Editing an antibody against a Pseudomonas acyl dehydratase

The antibody covers a patch of strands and adjoining loops on an acyl dehydratase from Pseudomonas, a surface that mixes charged, polar and hydrophobic side chains. Every structure and change in binding described here is a computational prediction, not an experimental observation.

Target sequence: MPLIEIGQALPERQYSPGTVQLFLYNAAIWNAHRIHYDLAYARESEGHPALLVDGPLQGDWLTQLLYDWMADADELVAFEYSNRRAAYVGDVFTAKGEIQAVEGNCITLLLQLVNQQGQATTVGRATVRKA

Starting antibody Fv: VH: QVQLVQSGAEVKKPGASVKVSCKASGYTFTSFSMNWVRQAPRQGLEWMGMIKTGDGKTRYAQKFKDRVTMTRDTSTSTVYMELSSLRSEDTAVYYCARTLSVDVDLDFDYWGQGTLVTVSS VL: DIVMTQTPLSLSVTPGQPASISCRSSESLLDKFLFDDLYWYLHKPGQPPQLLIYLNVFGDSGVPDRFSGSGSGTDFTLKISRVEAEDVGVYYCMQHKSSPITFGGGTKVEIK

A model of the two together, with the target as the first chain:
């Protein structure tokens, strides 16, 4: 059984989204913003070098990291995230987690999604109750 | 490979002006803000102001607002900080430092090498 | 303006021993996403300042895990679990919760 210790890292996950994945994601959440599918618009109107990955998709990736680590009976009690840097199609992202605190059966985790340059695009914090 | 390269050291007399440049490379210049921070001898770090490189809007610390002007040239990816009416207490190392502009930023992830400005009679 | 107060002004540490630096802000730095808008920098002689910790709790890429930030709201601490010779320099806390950006007065860390 793995130990639960402050500073312990979660198993990492990698993501490299393509335009097809973004198309399907945007359709599922009804997000028609042109920065996610219209490269000329993203470049010319908003000054981005590539199409942008949705903010909520990055949050979803952090929850996937959590659920991979959680046992079936564990409960996600709280989750917050904040998009801090633009995330682009063509980048490779790594979702990372670290145990910040253990109080009884409640575990607080710090979460990051980082690009291939090690720069955080999204940060998060979660509280998990162990069964 | 983000890089911020500043102009060289300057020696000025009281009452003169100085213009320090900071050339950026390795990223989309107009998506970030550029800040200027100085450190006088035996003093801490002091923020002077910032410029949004996309639209040229500036915000200056109250202490400097009557003497500082920040501009940018998007064609050369360069920002400039001009400080007028120099005094001996303006002797300092001046740094440019990048932050992501708009809404929510991670501050000062890259800094220039610094420019020593010496003000002496 | 948010005033940032650091203590101590200087710290002389035997190599391998822990060190702590305190930073207090005159106003809460907690943002609307419940993260503290607090940063720690190390300024070594002859180099530009180096980011160590962002949003109080996250280590910057390549920063050793012996550096950690803690606290919340108005009271913050940078801890170095085992000070090494390369850690000498002046440490600054900084806030960007509101304009203008302000720094603490700095804490000089030396090896004794």
């Amino acid at each position: 059984m793995p130990l639960i210790e402050i500073g312990q890292a979660l198993p990492e996950r990698q993501y490299s989204p393509g335009t097809v994945q973004l198309f399907l994601y945007n359709a599922a959440i009804w997000n028609a913003h042109r920065i996610h599918y219209d490269l000329a618009y993203a470049r010319e109107s908003e000054g981005h070098p590539a199409l942008l990955v949705d903010g909520p998709l990055q949050g979803d990736w952090l929850t996937q990291l959590l659920y991979d680590w959680m046992a079936d009976a564990d409960e996600l009690v709280a989750f917050e995230y904040s998009n801090r840097r633009a995330a682009y199609v063509g980048d490779v992202f790594t979702a990372k987690g670290e145990i910040q605190a253990v109080e009884g059966n409640c575990i607080t985790l710090l979460l990051q999604l980082v690009n291939q340059q090690g720069q955080a695009t999204t940060v998060g914090r979660a509280t998990v109750r162990k069964a | 490979q983000v890089q911020l390269v500043q102009s060289g050291a300057e020696v000025k007399k009281p009452g003169a002006s100085v213009k320090v440049s900071c050339k950026a490379s390795g990223y989309t210049f107009t998506s970030f803000s550029m800040n200027w921070v100085r450190q006088a001898p035996r003093q801490g770090l002091e923020w002077m102001g910032m410029i949004k490189t996309g639209d040229g809007k500036t915000r200056y610390a109250q202490k400097f607002k009557d003497r500082v002007t920040m501009t940018r040239d998007t064609s050369t990816s360069t920002v400039y900080m001009e400080l007028s009416s120099l005094r001996s207490e303006d002797t300092a190392v001046y740094y440019c430092a990048r932050t992501l502009s708009v809404d929510v930023d991670l501050d000062f992830d890259y800094w220039g090498q610094g420019t020593l400005v010496t003000v002496s009679s | 303006d948010i005033v940032m107060t650091q203590t101590p002004l200087s710290l002389s540490v035997t190599p391998g021993q822990p060190a702590s630096i305190s930073c207090r802000s005159s106003e809460s730095l907690l943002d609307k996403f419940l993260f503290d808008d607090l940063y720690w920098y190390l300024h070594k002689p002859g180099q530009p300042p180096q980011l160590l910790i962002y949003l109080n709790v996250f280590g910057d890429s390549g920063v050793p895990d012996r550096f950690s930030g803690s606290g919340s709201g108005t009271d913050f601490t940078l801890k170095i679990s085992r000070v090494e010779a390369e850690d000498v320099g002046v440490y600054y806390c900084m806030q960007h919760k509101s304009s203008p950006i302000t720094f603490g007065g700095g804490t000089k860390v030396e090896i004794k």

Antibody residues are marked HC for the heavy chain or LC for the light chain, and unmarked residues belong to the target. Numbering is sequential along each chain. Each variant is made from and compared with the working design, the best so far.

At the start, HC Asp109 forms a salt bridge with Arg85, and LC Asp31 forms one with Arg84. LC Phe35, in CDR-L1, lies across Ser82, Val123, Gly124 and Arg125, while CDR-L2 covers Leu110, Gln112 and Val123.

1. Problem: Is binding lost with HC Leu106Thr and LC Phe35Pro? Solution: Yes, predicted binding declines sharply, and the edits are dropped. HC Leu106 rests against Arg84 beforehand, and LC Phe35 spans two strands. The variant cannot be placed reliably on the target, so its contacts are unknown. Lost hydrophobic surface or a loop distorted by proline could be responsible.

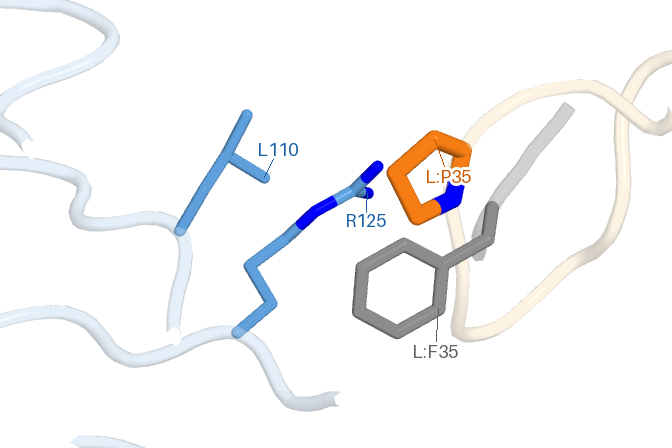
LC Phe35Pro near Leu110 and Arg125, with the old binder laid onto the new pose, the old side chain gray, the new one orange and target residues blue. These views use one predicted model apiece and draw its polar contacts as dashes; only those that persist from model to model count as bonds in the text.

2. Problem: Is the variant with HC Thr28Ser and LC Tyr54Gln worth synthesizing for tighter binding? Solution: Probably not; predicted binding looks about the same, and the working design stays. HC Ser28 settles against Gly47, which the threonine only grazes, and hydrogen bonds to the Glu46 backbone. In the framework, LC Gln54 exchanges the tyrosine's contacts with Gln112 and Ala120 for a hydrogen bond to Arg84. Elsewhere, LC Phe35 gains packing and LC Asp31 loses its salt bridge, so gains and losses may cancel.

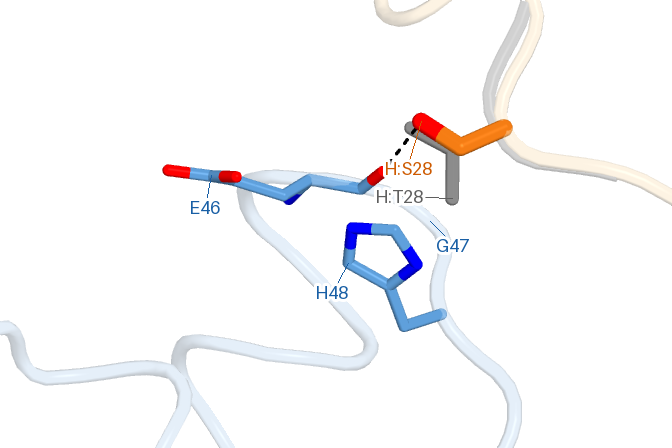
HC Thr28Ser beside Glu46, Gly47 and His48, with the old binder overlaid on the new pose.

3. Problem: Does the antibody bind better with HC Thr28Tyr, HC Val104Gln, HC Asp109Tyr and LC Phe35Glu? Solution: No, it is predicted to bind far worse, and nothing is kept. The edits replace side chains that pack against Arg84, pair with Arg85 and cover the strands. No dependable pose emerges, and although LC Phe35 is again involved, the blame cannot be assigned to one edit.

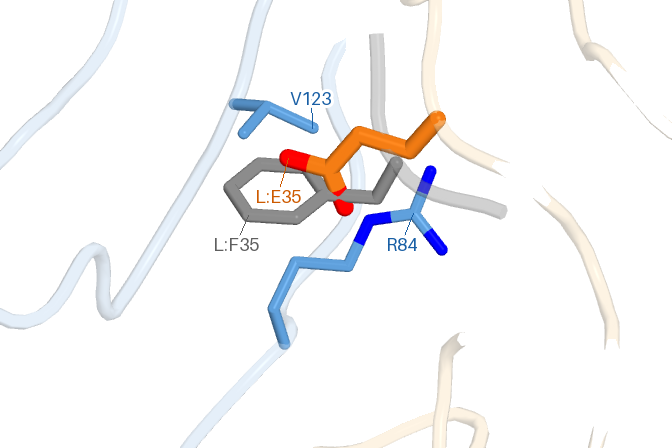
LC Phe35Glu with Arg84 and Val123, the old binder superimposed on the new pose.

4. Problem: Is binding lost with HC Arg98Tyr and LC Leu34Gly? Solution: No, the prediction is a gain, and this becomes the working design. HC Arg98, at the base of CDR-H3, holds a positive charge close to Arg85. The tyrosine makes no lasting contact but plausibly relieves that repulsion, and HC Val102 now packs against Arg85 and Ala86. LC Gly34 keeps the leucine's hydrogen bond to Arg125, which comes from the backbone and needs no side chain.

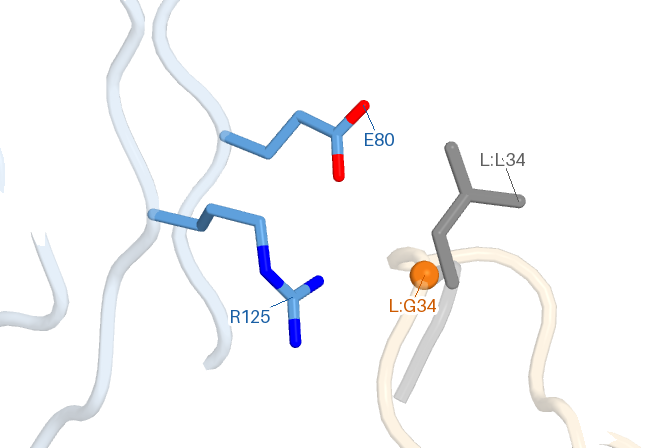
LC Leu34Gly near Glu80 and Arg125.

5. Problem: Is the variant with HC Ser31Leu, LC Phe33Arg, LC Gly59Arg and LC Asp60Glu worth making? Solution: Yes, likely; computed binding improves, and all four edits carry forward. LC Glu60, one carbon longer than the unengaged aspartate, forms salt bridges with Arg84 and Arg85. LC Arg33 adds a hydrogen bond to the existing packing at Ser82, HC Leu31 meets His48, and LC Arg59 brushes Glu98. HC Asp107 also pairs with Arg84 as LC Asp31 lets go. Better charge matching is a reasonable explanation, though no edit is tested alone.

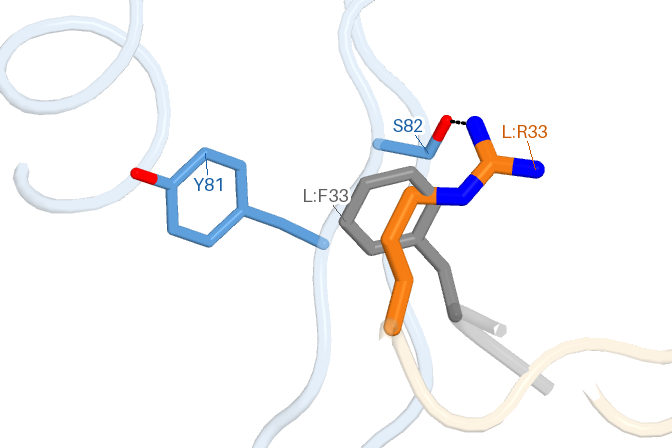
LC Phe33Arg beside Tyr81 and Ser82.

6. Problem: Does the antibody bind better with HC Val104Leu and HC Asp105Asn? Solution: No, modelled binding is about the same, so neither is adopted. In the working design, neither CDR-H3 position holds steady contact with the target. The longer leucine reaches Ser82 and Asn83 while the asparagine stays unengaged, showing that an added contact need not bring a predicted gain.

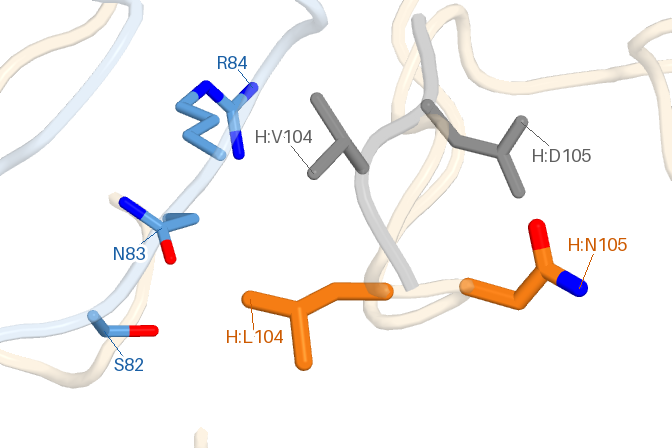
HC Val104Leu and HC Asp105Asn near Ser82, Asn83 and Arg84, with the old binder overlaid on the new pose.

7. Problem: Is binding lost with HC Asp107Pro and LC Val57Trp? Solution: No, it is predicted to be preserved, and the working design stands. Proline replaces the salt bridge to Arg84 with simple packing. Tryptophan keeps the valine's contact with Leu110 and extends to Gln100 and Arg125, perhaps compensating for the lost charge pair.

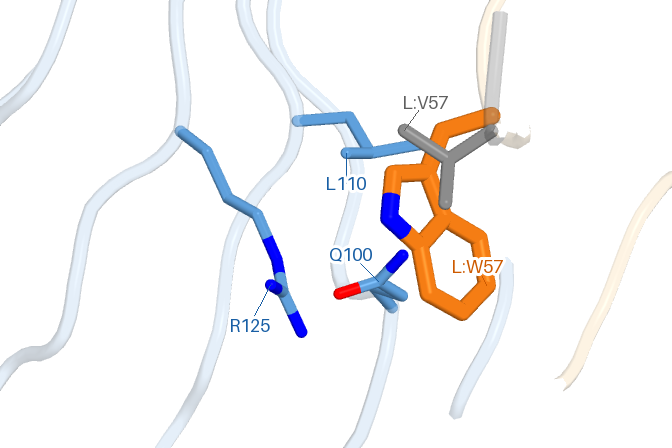
LC Val57Trp with Gln100, Leu110 and Arg125.

8. Problem: Is the variant with HC Leu100Tyr and LC Phe35His worth synthesizing? Solution: No, it is expected to bind far worse and is set aside. HC Tyr100 packs against Arg85, whereas the leucine only skims Arg84. But LC His35 retains just a faint touch on Ser82, where phenylalanine covers Glu80, Tyr81, Ser82, Gly124 and Arg125. The smaller, more polar ring seems a poor substitute, although the tyrosine may share the blame.

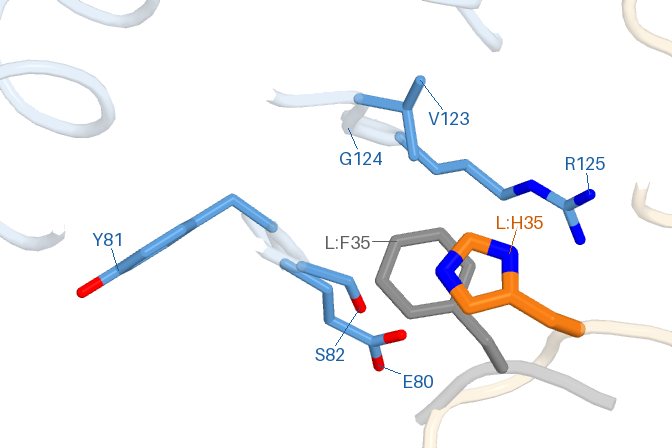
LC Phe35His with Glu80 to Ser82 and Val123 to Arg125.

9. Problem: Does the antibody bind better with HC Tyr27Phe, HC Asp105Tyr, LC Gly34Lys and LC Phe58Ser? Solution: No, predicted binding is worse, and the edits are discarded. HC Phe27 loses the tyrosine's hydrogen bond and packing with Tyr88, LC Lys34 loses the backbone bond to Arg125, and little LC Ser58 gives up Leu110 and Val123. New contacts, including HC Tyr105 against Ser82, apparently fail to cover these losses.

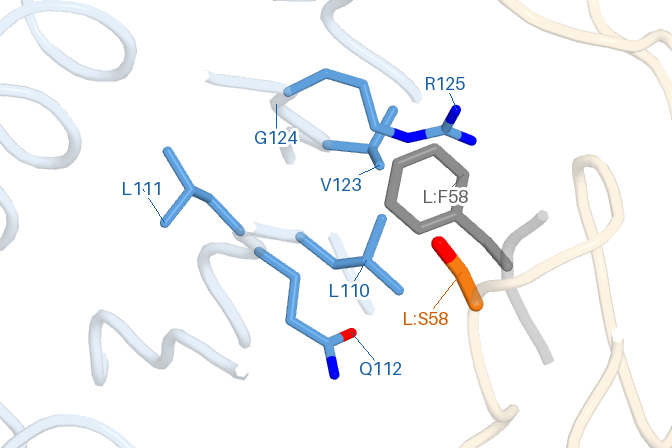
LC Phe58Ser with Leu110 to Gln112 and Val123 to Arg125.

10. Problem: Is binding lost with HC Leu31Gln, HC Val104Asp, HC Asp107Gln and HC Phe108Glu? Solution: No, computed binding holds roughly level, and the working design is unchanged. HC Gln31 loosens the contact with His48, and HC Asp104, like the valine, has no steady partner. HC Gln107 trades the Arg84 salt bridge for a backbone hydrogen bond. New packing between HC Glu108 and Arg85, and a hydrogen bond from LC Ser61 to the Gly118 backbone, may restore the balance.

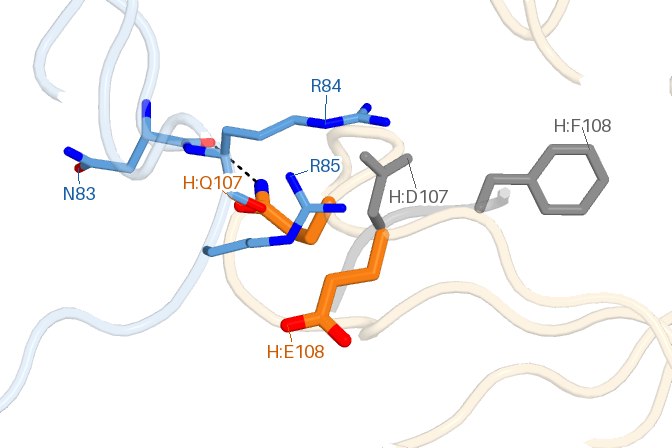
HC Asp107Gln and HC Phe108Glu near Asn83, Arg84 and Arg85, with the old binder laid onto the new pose.

11. Problem: Is the variant with HC Gly54Lys, HC Leu100Glu, HC Val104Gly and LC Ser98Thr worth making? Solution: Yes, likely; it is predicted to bind better and becomes the working design. HC Glu100 turns a marginal contact with Arg84 into a salt bridge with Arg85. The other edited positions have no steady target contact before or after. HC Val102 now packs against both arginines and HC Asp103 hydrogen bonds to the Asn83 backbone, possibly because glycine lets CDR-H3 resettle.

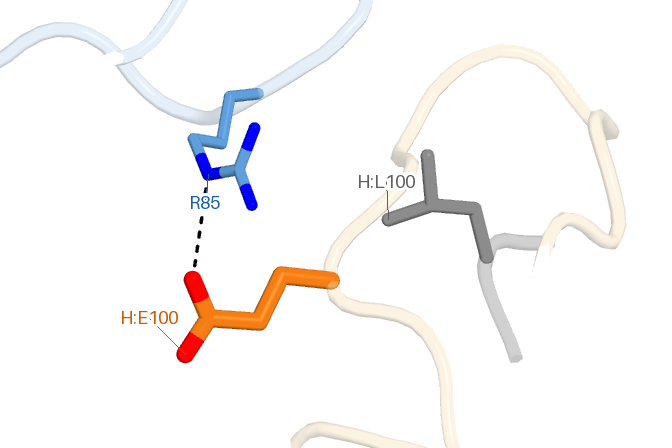
HC Leu100Glu beside Arg85, with the old binder superimposed on the new pose.

12. Problem: Does the antibody bind better with LC Arg33Lys and LC Leu55Lys? Solution: Yes, modelled binding is better, and both edits are kept. LC Lys33 surrenders the arginine's hydrogen bond to Ser82 and only grazes that strand. LC Lys55, replacing a leucine that hardly reaches Val123, bonds to Ser82 instead. This handover does not by itself explain the gain.

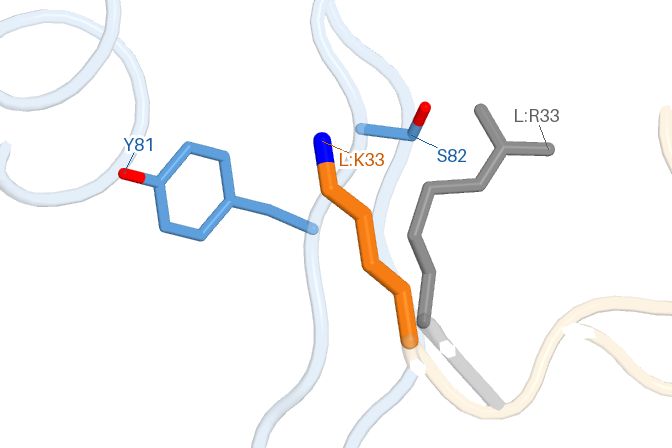
LC Arg33Lys beside Tyr81 and Ser82.

13. Problem: Is binding lost with HC Glu100Leu, HC Val102Glu, LC Lys33Arg and LC Lys55Leu? Solution: Yes, predicted binding declines, and the working design stays. HC Glu102 loses the valine's packing against Asn83, Arg85 and Ala86, along with its backbone bond to Arg84. LC Arg33 regains Ser82 but brings positive charge near Arg84, and LC Leu55 trades the Ser82 bond for packing on Arg84 and Val123. HC Leu100 rests on Arg85, replacing a glutamate that by now makes only light contact. The lost valine and the charge repulsion are plausible causes.

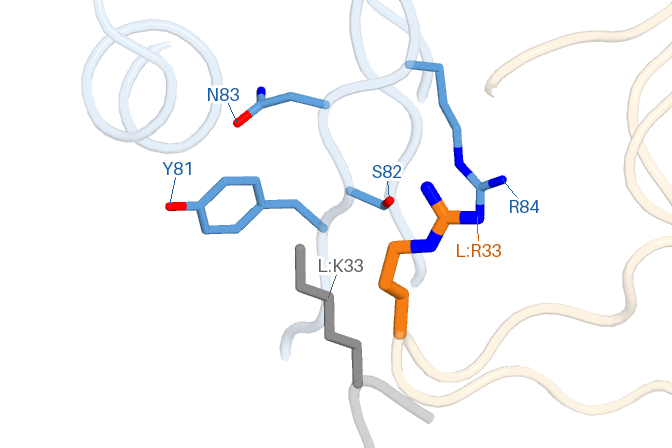
LC Lys33Arg with Tyr81, Ser82, Asn83 and Arg84.

14. Problem: Is the variant with HC Thr28Asp, HC Asp107Gly, HC Asp109Thr and LC Tyr54Arg worth synthesizing? Solution: No, it is predicted to bind far worse and is not kept. The edits remove two acids paired with the Arg84 and Arg85 patch, put a positive charge where tyrosine packs on Arg84 and Val123, and replace the threonine bonded to Gly47. Charge mismatch is a likely cause, but there is no trustworthy pose to confirm it.

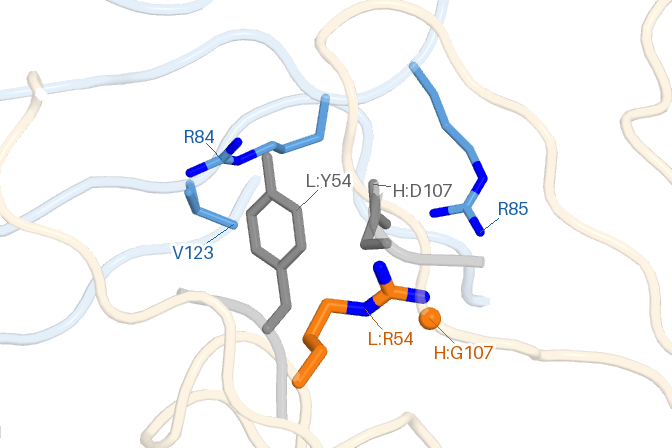
LC Tyr54Arg and HC Asp107Gly with Arg84, Arg85 and Val123.

The best design overall is variant 12, which accumulates the edits of variants 4, 5, 11 and 12. It is predicted to bind far better than the start, with a confidently modelled interface.

Final sequence: VH: QVQLVQSGAEVKKPGASVKVSCKASGYTFTLFSMNWVRQAPRQGLEWMGMIKTKDGKTRYAQKFKDRVTMTRDTSTSTVYMELSSLRSEDTAVYYCAYTESVDGDLDFDYWGQGTLVTVSS VL: DIVMTQTPLSLSVTPGQPASISCRSSESLLDKKGFDDLYWYLHKPGQPPQLLIYKNVFRESGVPDRFSGSGSGTDFTLKISRVEAEDVGVYYCMQHKTSPITFGGGTKVEIK

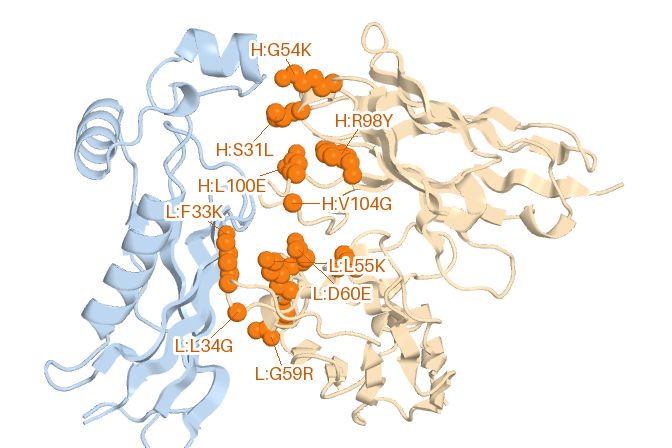
The whole final complex, with the target pale blue, the binder pale orange and side chains that differ from the start as orange spheres.

So what does this target want? The predictions favor acidic side chains around Arg84 and Arg85, supplied by HC Asp107, HC Asp109 and LC Glu60, although HC Asp107 can be replaced alongside other edits at little apparent cost. They also favor a compact hydrophobic residue at HC Val102, whose backbone pairs with Arg84; a glutamate there fails to engage.

On the strands, they favor hydrophobic rings: LC Phe35 across Glu80 to Ser82, Gly124 and Arg125, and LC Phe58 over Leu110, Gln112 and Val123, supported by LC Val57 and LC Tyr54. Polar links join LC Gly34 to Arg125, LC Lys55 to Ser82, LC Arg59 to Glu98 and HC Tyr110 to Gln119, while HC Thr28 and HC Leu31 hold the loop at Gly47 and His48.

The predictions argue against placing positive charge right beside Arg84 or Arg85, removing several of their acidic partners at once, or shrinking LC Phe58. Every variant that replaces LC Phe35 is predicted to bind far worse, so although each carries other edits too, that ring is the first thing to preserve.